# Mutating a helical minibinder against a lipid-transfer protein

The binder covered a largely helical surface on a non-specific lipid-transfer protein from Poales. This surface combined methionine-rich hydrophobic patches, two tyrosines and an arginine with loops offering polar groups at its edges.

Target sequence: MKSTSIAGILLLMMLWNVYMATEGVRAMSCGNVSLNLGTCMYYLAGIEPRPPFSCCDGVRHLKSLAVSTADRRLACHCMRVAVDRYTGLRNDLFKTLPDVCCASLSFSVDLEKCDEIP

Starting binder sequence: NEELKRAFEEFKEEMYEAFDEFMEEVEEELKAEGVSPRDRKRILLLIQHIFNTFMFLMQERFDAMMAAQ

Modelled complex:
Amino acid sequence: MKSTSIAGILLLMMLWNVYMATEGVRAMSCGNVSLNLGTCMYYLAGIEPRPPFSCCDGVRHLKSLAVSTADRRLACHCMRVAVDRYTGLRNDLFKTLPDVCCASLSFSVDLEKCDEIP
Amino acid sequence: NEELKRAFEEFKEEMYEAFDEFMEEVEEELKAEGVSPRDRKRILLLIQHIFNTFMFLMQERFDAMMAAQ
Repeated sequence: MKSTSIAGILLLMMLWNVYMATEGVRAMSCGNVSLNLGTCMYYLAGIEPRPPFSCCDGVRHLKSLAVSTADRRLACHCMRVAVDRYTGLRNDLFKTLPDVCCASLSFSVDLEKCDEIP
Repeated sequence: NEELKRAFEEFKEEMYEAFDEFMEEVEEELKAEGVSPRDRKRILLLIQHIFNTFMFLMQERFDAMMAAQ
């Protein structure tokens, strides 16, 4: 009974997340980081050896959204928060993800030093 | 509105608590069904992602609503 109700709520959450993604939220936000990097999670957790194309498309999209220093620092903070909430995400894979996706950055992403990102 | 902000924070805390309990139940059921450690990891990570994304989006909509005032 309770498991069935919770499963239904999760389905509604998934549908709402998809709806919000289609509304074209354009500003850098933790919701946008989460939506764009969702298919990266198995790579970031070390379960899959390579990110799928959709993950790398999300990485490129976030790179294009991160036009200001504030945007880039916010994205870093959002990833820091995500690491704390997910089981088993690896910081080292976050650092290498842009290069693996051929979307190299001019700066290093260190989730412990978000305020140092240019 | 300070009362609305406080109510929203309380709602979030209840949601996180309920979700943590749900995740424990899901993991135990997957173990009882003989689901491999690898598949358990994938299933739990997907569920965690759906919930975390929902919480981020909900917070952002609440913040946008408050800032519009």

All structures and outcomes here were predicted by a model, and none was tested in the laboratory.

The binder's second helix made most of the contacts, running from target Ile47 and Glu48, past Met41 and Tyr86, to Ser29. The binder's first helix added Tyr16 and Phe22. Every mutation was in the binder, and each mutant was built on and compared with the reference, the best design so far.

## Isoleucine in place of Gln48, lysines in place of Phe56 and Leu57

These mutations were predicted to weaken binding greatly. Gln48 had rested against target Arg85 and Tyr86, Phe56 against target Cys30 and Val81, and Leu57 against target Trp16 and Met20. The mutant could not be placed reliably. Burying lysine charges may have been costly, though no mutation was tested alone.

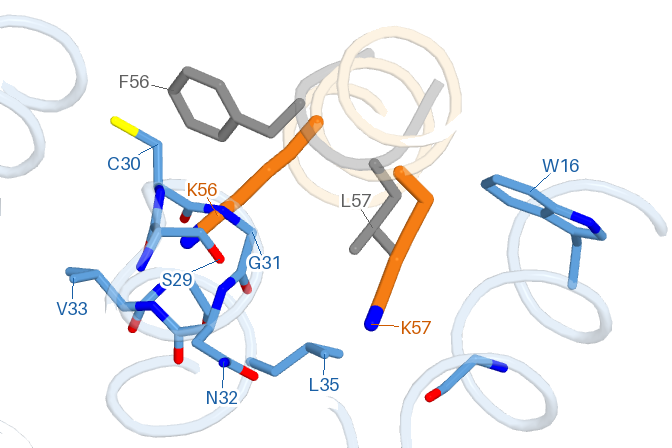
Lysines at binder positions 56 and 57, overlaid on the reference pose near target Trp16, Met20 and Cys30, with old side chains gray, new ones orange and target residues blue. In every panel, a dashed line is a polar contact in that particular model; a bond that most other predictions lack is treated as absent in the text.

## Isoleucine in place of Leu45, tryptophans in place of Ile50 and Phe56

By the model, this mutant was less likely to bind. Leu45 had nestled among target Met41, Tyr42 and Tyr86, whereas isoleucine only grazed that patch. Despite their size, Trp50 lost the packing against target Met13 and Met14, and Trp56 lost target Ser34, suggesting a poorer fit.

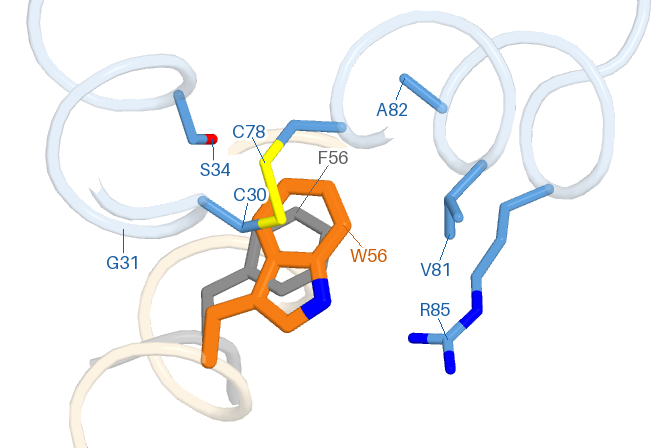
Tryptophan in place of Phe56, near target Cys30, Ser34 and Val81.

## Glutamate in place of Asp20, asparagine in place of Glu25, arginine in place of His49

Predicted binding diminished sharply, and no dependable structure emerged. The two first-helix positions had made little or no target contact. His49 had lain against target Gly38 and Met41 and hydrogen-bonded to Tyr86, making its replacement the likeliest cause.

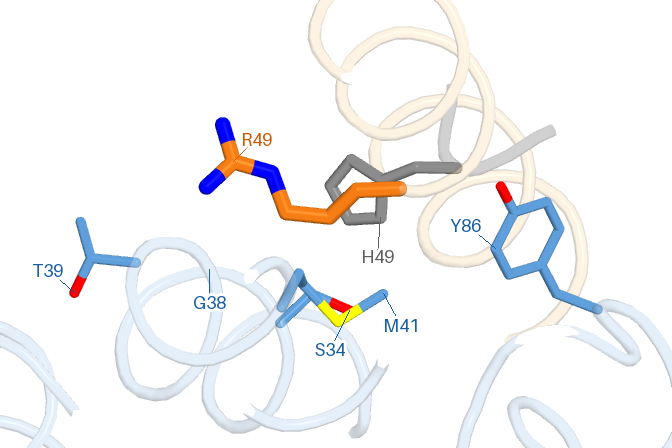
Arginine in place of His49, near target Gly38, Met41 and Tyr86.

## Asparagine in place of Phe22, isoleucines in place of Leu46 and Glu60

The model found this mutant far less likely to bind and left its position uncertain. Phe22 had covered target Ile6 and Leu10, and Leu46 target Met41. Glu60 had hydrogen-bonded to target Ser29 and the backbone of Cys30 and Gly31, which an isoleucine side chain cannot do.

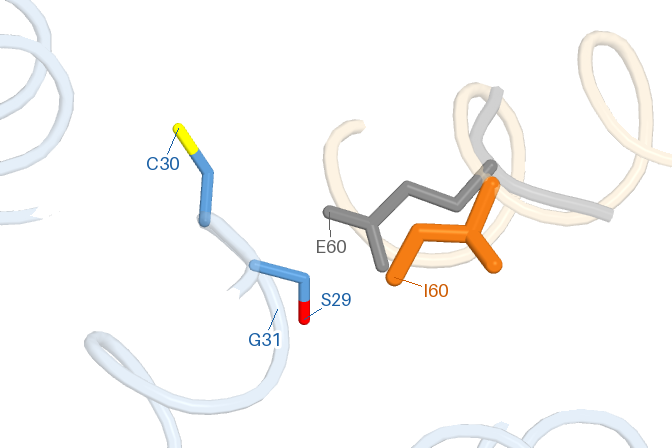
Isoleucine in place of Glu60, near target Ser29, Cys30 and Gly31.

## Proline in place of Arg38, glycine in place of Leu45, tyrosine in place of Phe54

Binding was predicted to weaken severely, with no trustworthy arrangement of the complex. Arg38 had formed a salt bridge with target Glu48, and Phe54 had met target Met13 and Trp16. Glycine removed the side chain covering target Met41 and Tyr42, and may also have loosened the helix.

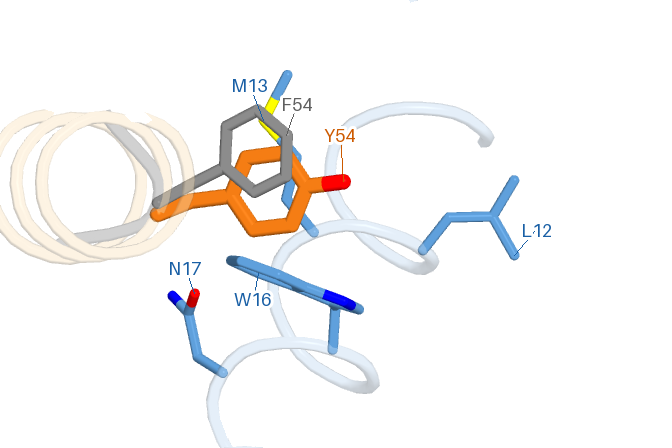
Tyrosine in place of Phe54, overlaid on the reference pose near target Met13 and Trp16.

## Lysines in place of Met15 and Arg42

This pair was predicted to boost binding, and the mutant became the reference. Lys42 preserved arginine's contacts with target Tyr42 and Ile47 and its salt bridge to Glu48. Position 15 gave up a marginal touch on target Met13. Binder Gln48 gained a hydrogen bond to the target's Arg85 backbone while binder Glu60 lost one, so the contacts offered no clear explanation.

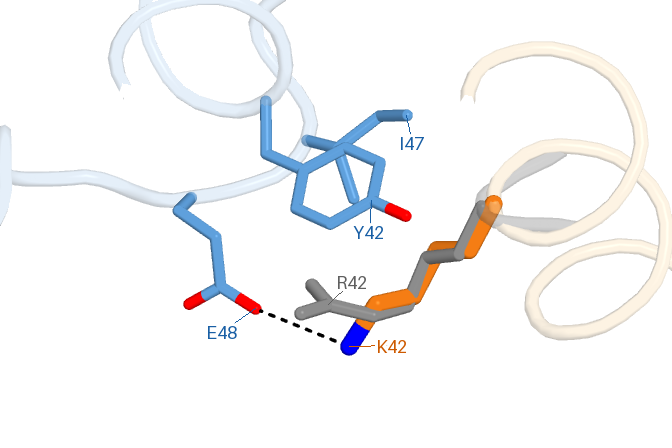
Lysine in place of Arg42, near target Tyr42, Ile47 and Glu48.

## Tryptophan in place of Phe22, valine in place of Leu46, leucine in place of His49

The mutant was much less likely to bind, by the model. Trp22 lost target Ile6, and Val46 shifted from target Met41 to Tyr42. Leu49 retained histidine's packing partners but could not hydrogen-bond to target Tyr86. Contacts with target Leu10 and Met14 also disappeared, so several losses may have added up.

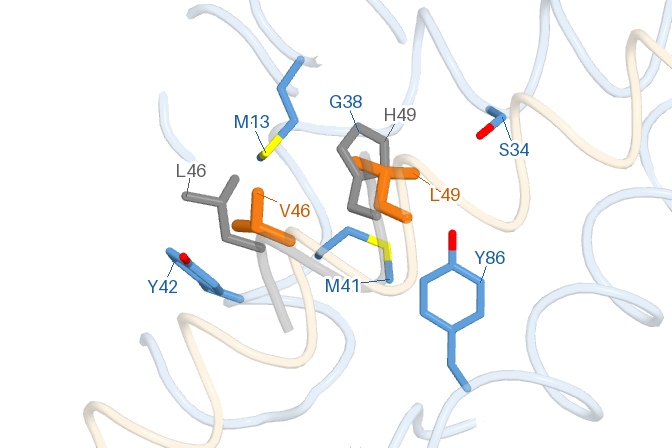
Leucine in place of His49 and valine in place of Leu46, near target Met41, Tyr42 and Tyr86.

## Arginine in place of Glu29, leucine in place of Ile50

Together these were predicted to diminish binding. Position 29 had no lasting target contact either way. Ile50 had touched target Met13 and Met14 and made a backbone hydrogen bond to Asn17, while leucine held none of these. Because the two are isomers, shape probably mattered here.

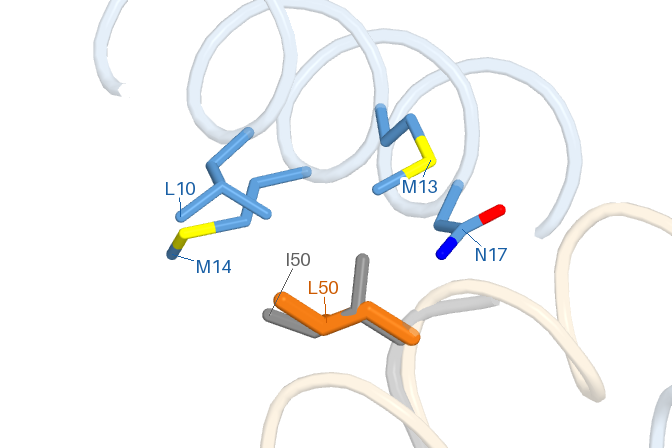
Leucine in place of Ile50, near target Met13, Met14 and Asn17.

## Serine in place of His49, proline in place of Glu60

A large weakening of binding was predicted. Ser49 still hydrogen-bonded to target Tyr86 but no longer reached Gly38 or Met41. Pro60 lost the hydrogen bond to target Ser29 and, lacking a backbone amide hydrogen, may have disturbed the helix.

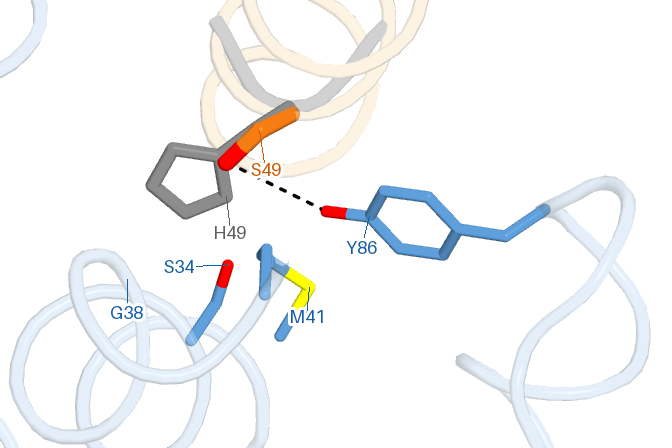
Serine in place of His49, near target Gly38, Met41 and Tyr86.

## Glutamate in place of Tyr16, proline in place of Ile50

By the model, binding became far less likely. Glu16 only brushed target Arg85, where tyrosine had packed, and Pro50 let go of target Met13, Met14 and Asn17. Binder Gln48 and Asn52 also lost hydrogen bonds to the target's Arg85 backbone. Neither mutation could be blamed individually.

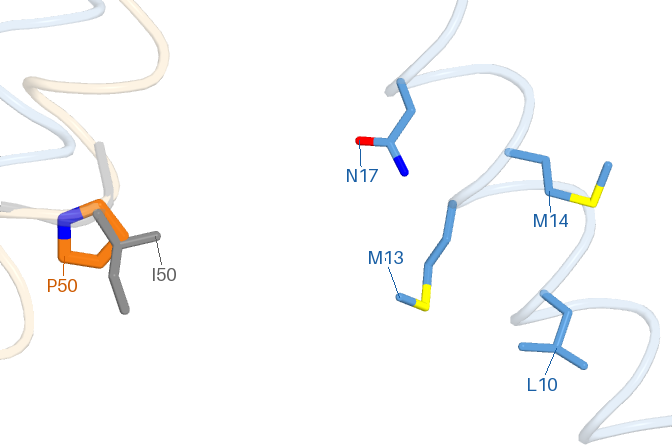
Proline in place of Ile50, near target Met13, Met14 and Asn17.

## Arginine in place of Gln48, tyrosine in place of Phe56, phenylalanine in place of Leu57

Predicted binding was essentially unchanged, and the reference stayed. Arg48 reproduced glutamine's contacts with target Arg85 and Tyr86. Tyr56 added target Gly31 to the existing packing, and Phe57 added target Ala21. These sites apparently had room for larger side chains, without net benefit.

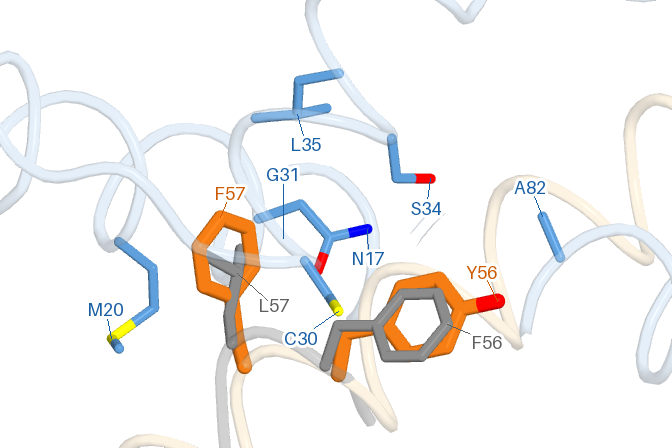
Tyrosine in place of Phe56 and phenylalanine in place of Leu57, near target Met20, Cys30 and Leu35.

## Glutamate in place of Tyr16, arginine in place of Lys41, tyrosine in place of Asn52

This combination was predicted to strengthen binding and was carried forward. Tyr52 exchanged a hydrogen bond to the target backbone for packing against both Arg85 and Tyr86, good partners for an aromatic ring. Arg41 gained a hydrogen bond to the target's Ala45 backbone, and binder Gln48 switched its hydrogen bonding to target Thr87. Glu16 again barely reached target Arg85, so the other mutations seemed likelier contributors.

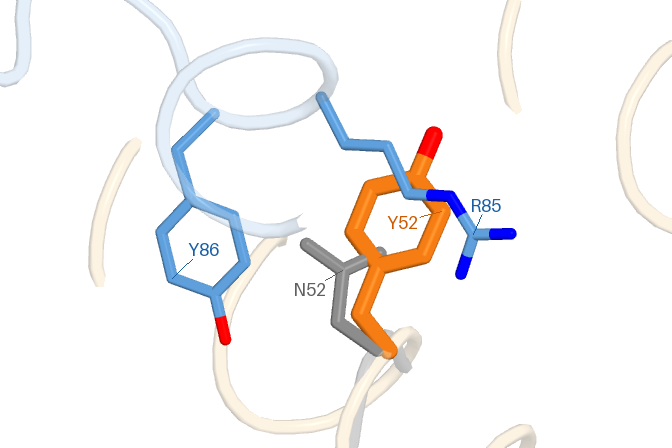
Tyrosine in place of Asn52, near target Arg85 and Tyr86.

## Glutamine in place of Tyr52, isoleucine in place of Phe54

The model judged this mutant less likely to bind. Gln52 hydrogen-bonded to target Arg85 instead of packing against it. Ile54 lost phenylalanine's contacts with target Met13, Trp16 and Asn17, perhaps because it was too short.

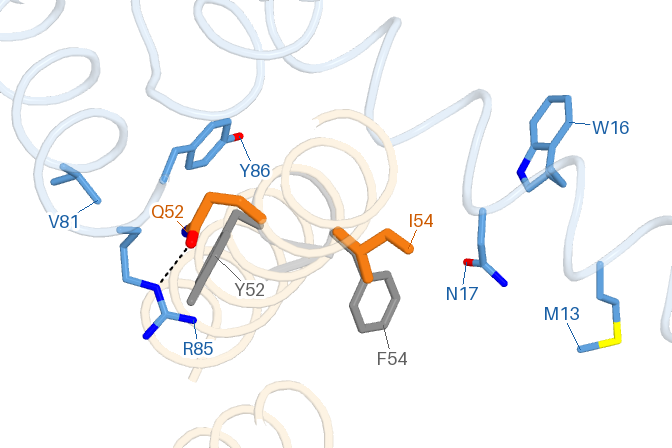
Glutamine in place of Tyr52 and isoleucine in place of Phe54, near target Trp16, Arg85 and Tyr86.

## Threonine in place of Arg38, methionine in place of Leu46, proline in place of Ile50

These mutations diminished predicted binding. Uncharged Thr38 could not maintain the salt bridge to target Glu48. Met46 left target Met41 and only skimmed Tyr42, while Pro50 again made no stable contact. Any of these losses could have contributed.

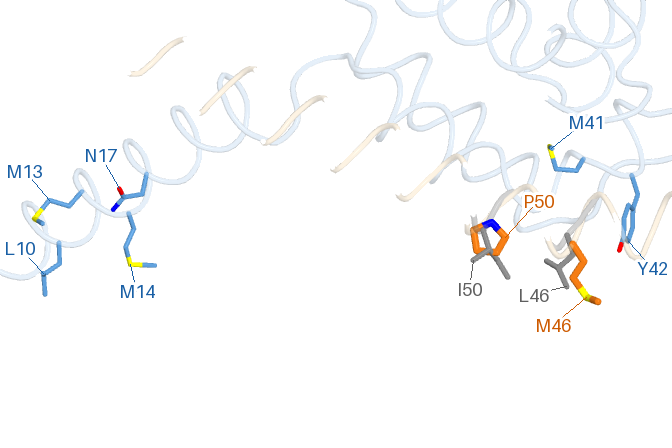
Methionine in place of Leu46 and proline in place of Ile50, near target Met13, Met14 and Met41.

## Tyrosine in place of Phe22, proline in place of Ile50, aspartate in place of Phe56

By the model, this mutant was about as likely to bind as the reference, which was retained. Tyr22 and Pro50 lost their target contacts, and binder His49 parted from target Met41 and Tyr86. Asp56 gave up target Ser34 and Val81 but formed a salt bridge with Arg85, which may have offset the losses.

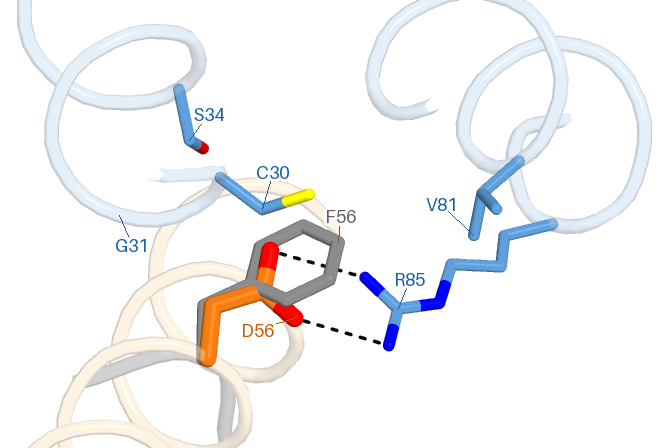
Aspartate in place of Phe56, near target Cys30, Val81 and Arg85.

## Threonine in place of Ile50, leucine in place of Phe54

Weaker binding was predicted for this pair. The original residues had together covered target Met13, Met14 and Trp16, but neither replacement kept a lasting contact. Packing against target Ile6 and Leu10 also went, suggesting that smaller side chains held this hydrophobic helix poorly.

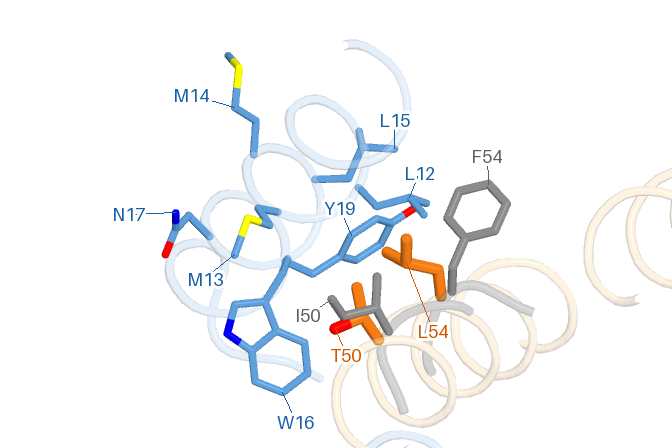
Threonine in place of Ile50 and leucine in place of Phe54, near target Met13, Met14 and Trp16.

## Alanine in place of Val26, leucine in place of Met55, aspartate in place of Glu60

This mutant was more likely to bind, by the model, and became the reference. Asp60 kept glutamate's hydrogen bonds to target Ser29 and the Gly31 backbone, at the start of a helix, where exposed amides suit a carboxylate. Positions 26 and 55 had little or no target contact before or after. Binder Met58 gained packing against target Trp16, but the contacts did not reveal which mutation helped.

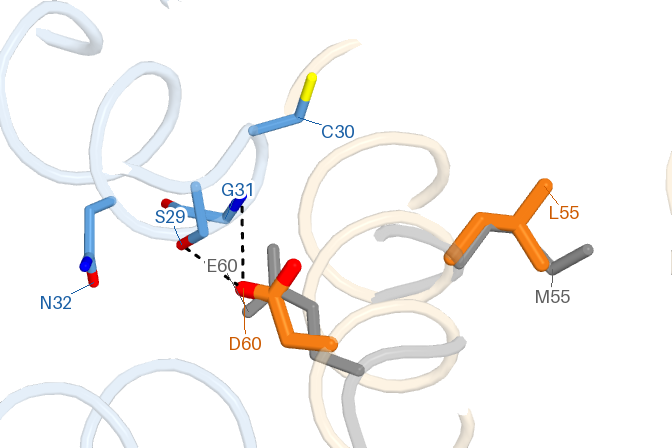
Leucine in place of Met55 and aspartate in place of Glu60, with target Ser29, Cys30 and Gly31.

## Lysine in place of Glu14, isoleucine in place of Leu45

The two mutations were predicted to weaken binding. Position 14 remained out of steady contact. Ile45 kept target Tyr42 and Tyr86 but traded Met41 for Leu89. Both mutants containing Ile45 had loosened that Met41 contact, hinting that leucine's branching fitted better.

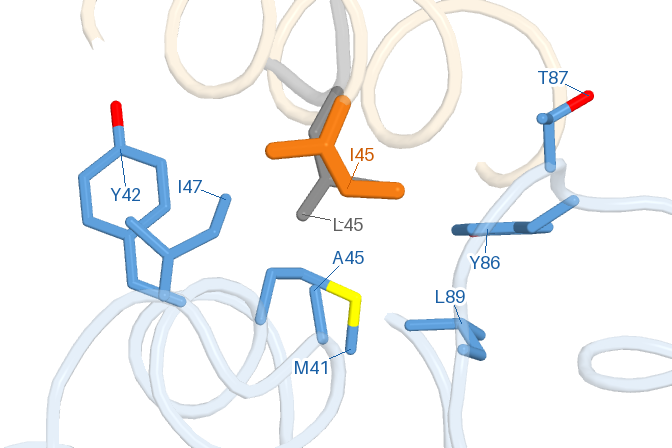
Isoleucine in place of Leu45, near target Met41, Tyr42, Tyr86 and Leu89.

## The final design

The best design overall had this sequence: NEELKRAFEEFKEEKEEAFDEFMEEAEEELKAEGVSPRDRRKILLLIQHIFYTFLFLMQDRFDAMMAAQ

It carried Lys15, Glu16, Ala26, Arg41, Lys42, Tyr52, Leu55 and Asp60, and by the model it was far more likely to bind than the starting binder. In its confidently predicted interface, Glu16 formed a salt bridge with target Arg85.

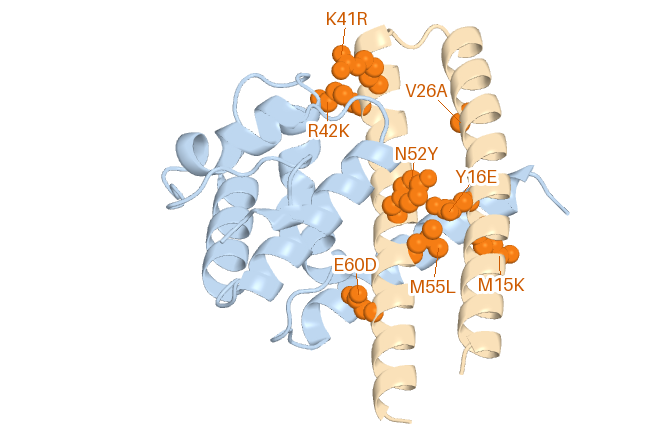
The final complex, with the target pale blue, the binder pale orange and side chains that differ from the start as orange spheres.

## What this target wants from a binder

The predictions favored a helix with a closely fitted, largely hydrophobic center, although mutations were always tested in groups. Binder Leu45 and His49 covered target Met41 and Tyr86, aromatic Tyr52 lay against target Arg85, and Ile50 and Phe54 met the target's Met13, Met14 and Trp16 patch. Binder Thr53, never varied, hydrogen-bonded to target Ser34. Binder Phe56 and Leu57 extended the packing, with aromatic replacements tolerated at both and aspartate at 56 in one combination.

At the edges, the predictions favored basic residues at binder positions 38, 41 and 42, facing the target's Ala45 backbone and Glu48, and a carboxylate at 60 beside target Ser29.

They disfavored combinations that replaced His49 or Leu45, shrank Phe54, removed the carboxylate at 60 or put lysines at 56 and 57. Replacing Ile50 usually accompanied weaker predicted binding, even with a residue as similar as leucine.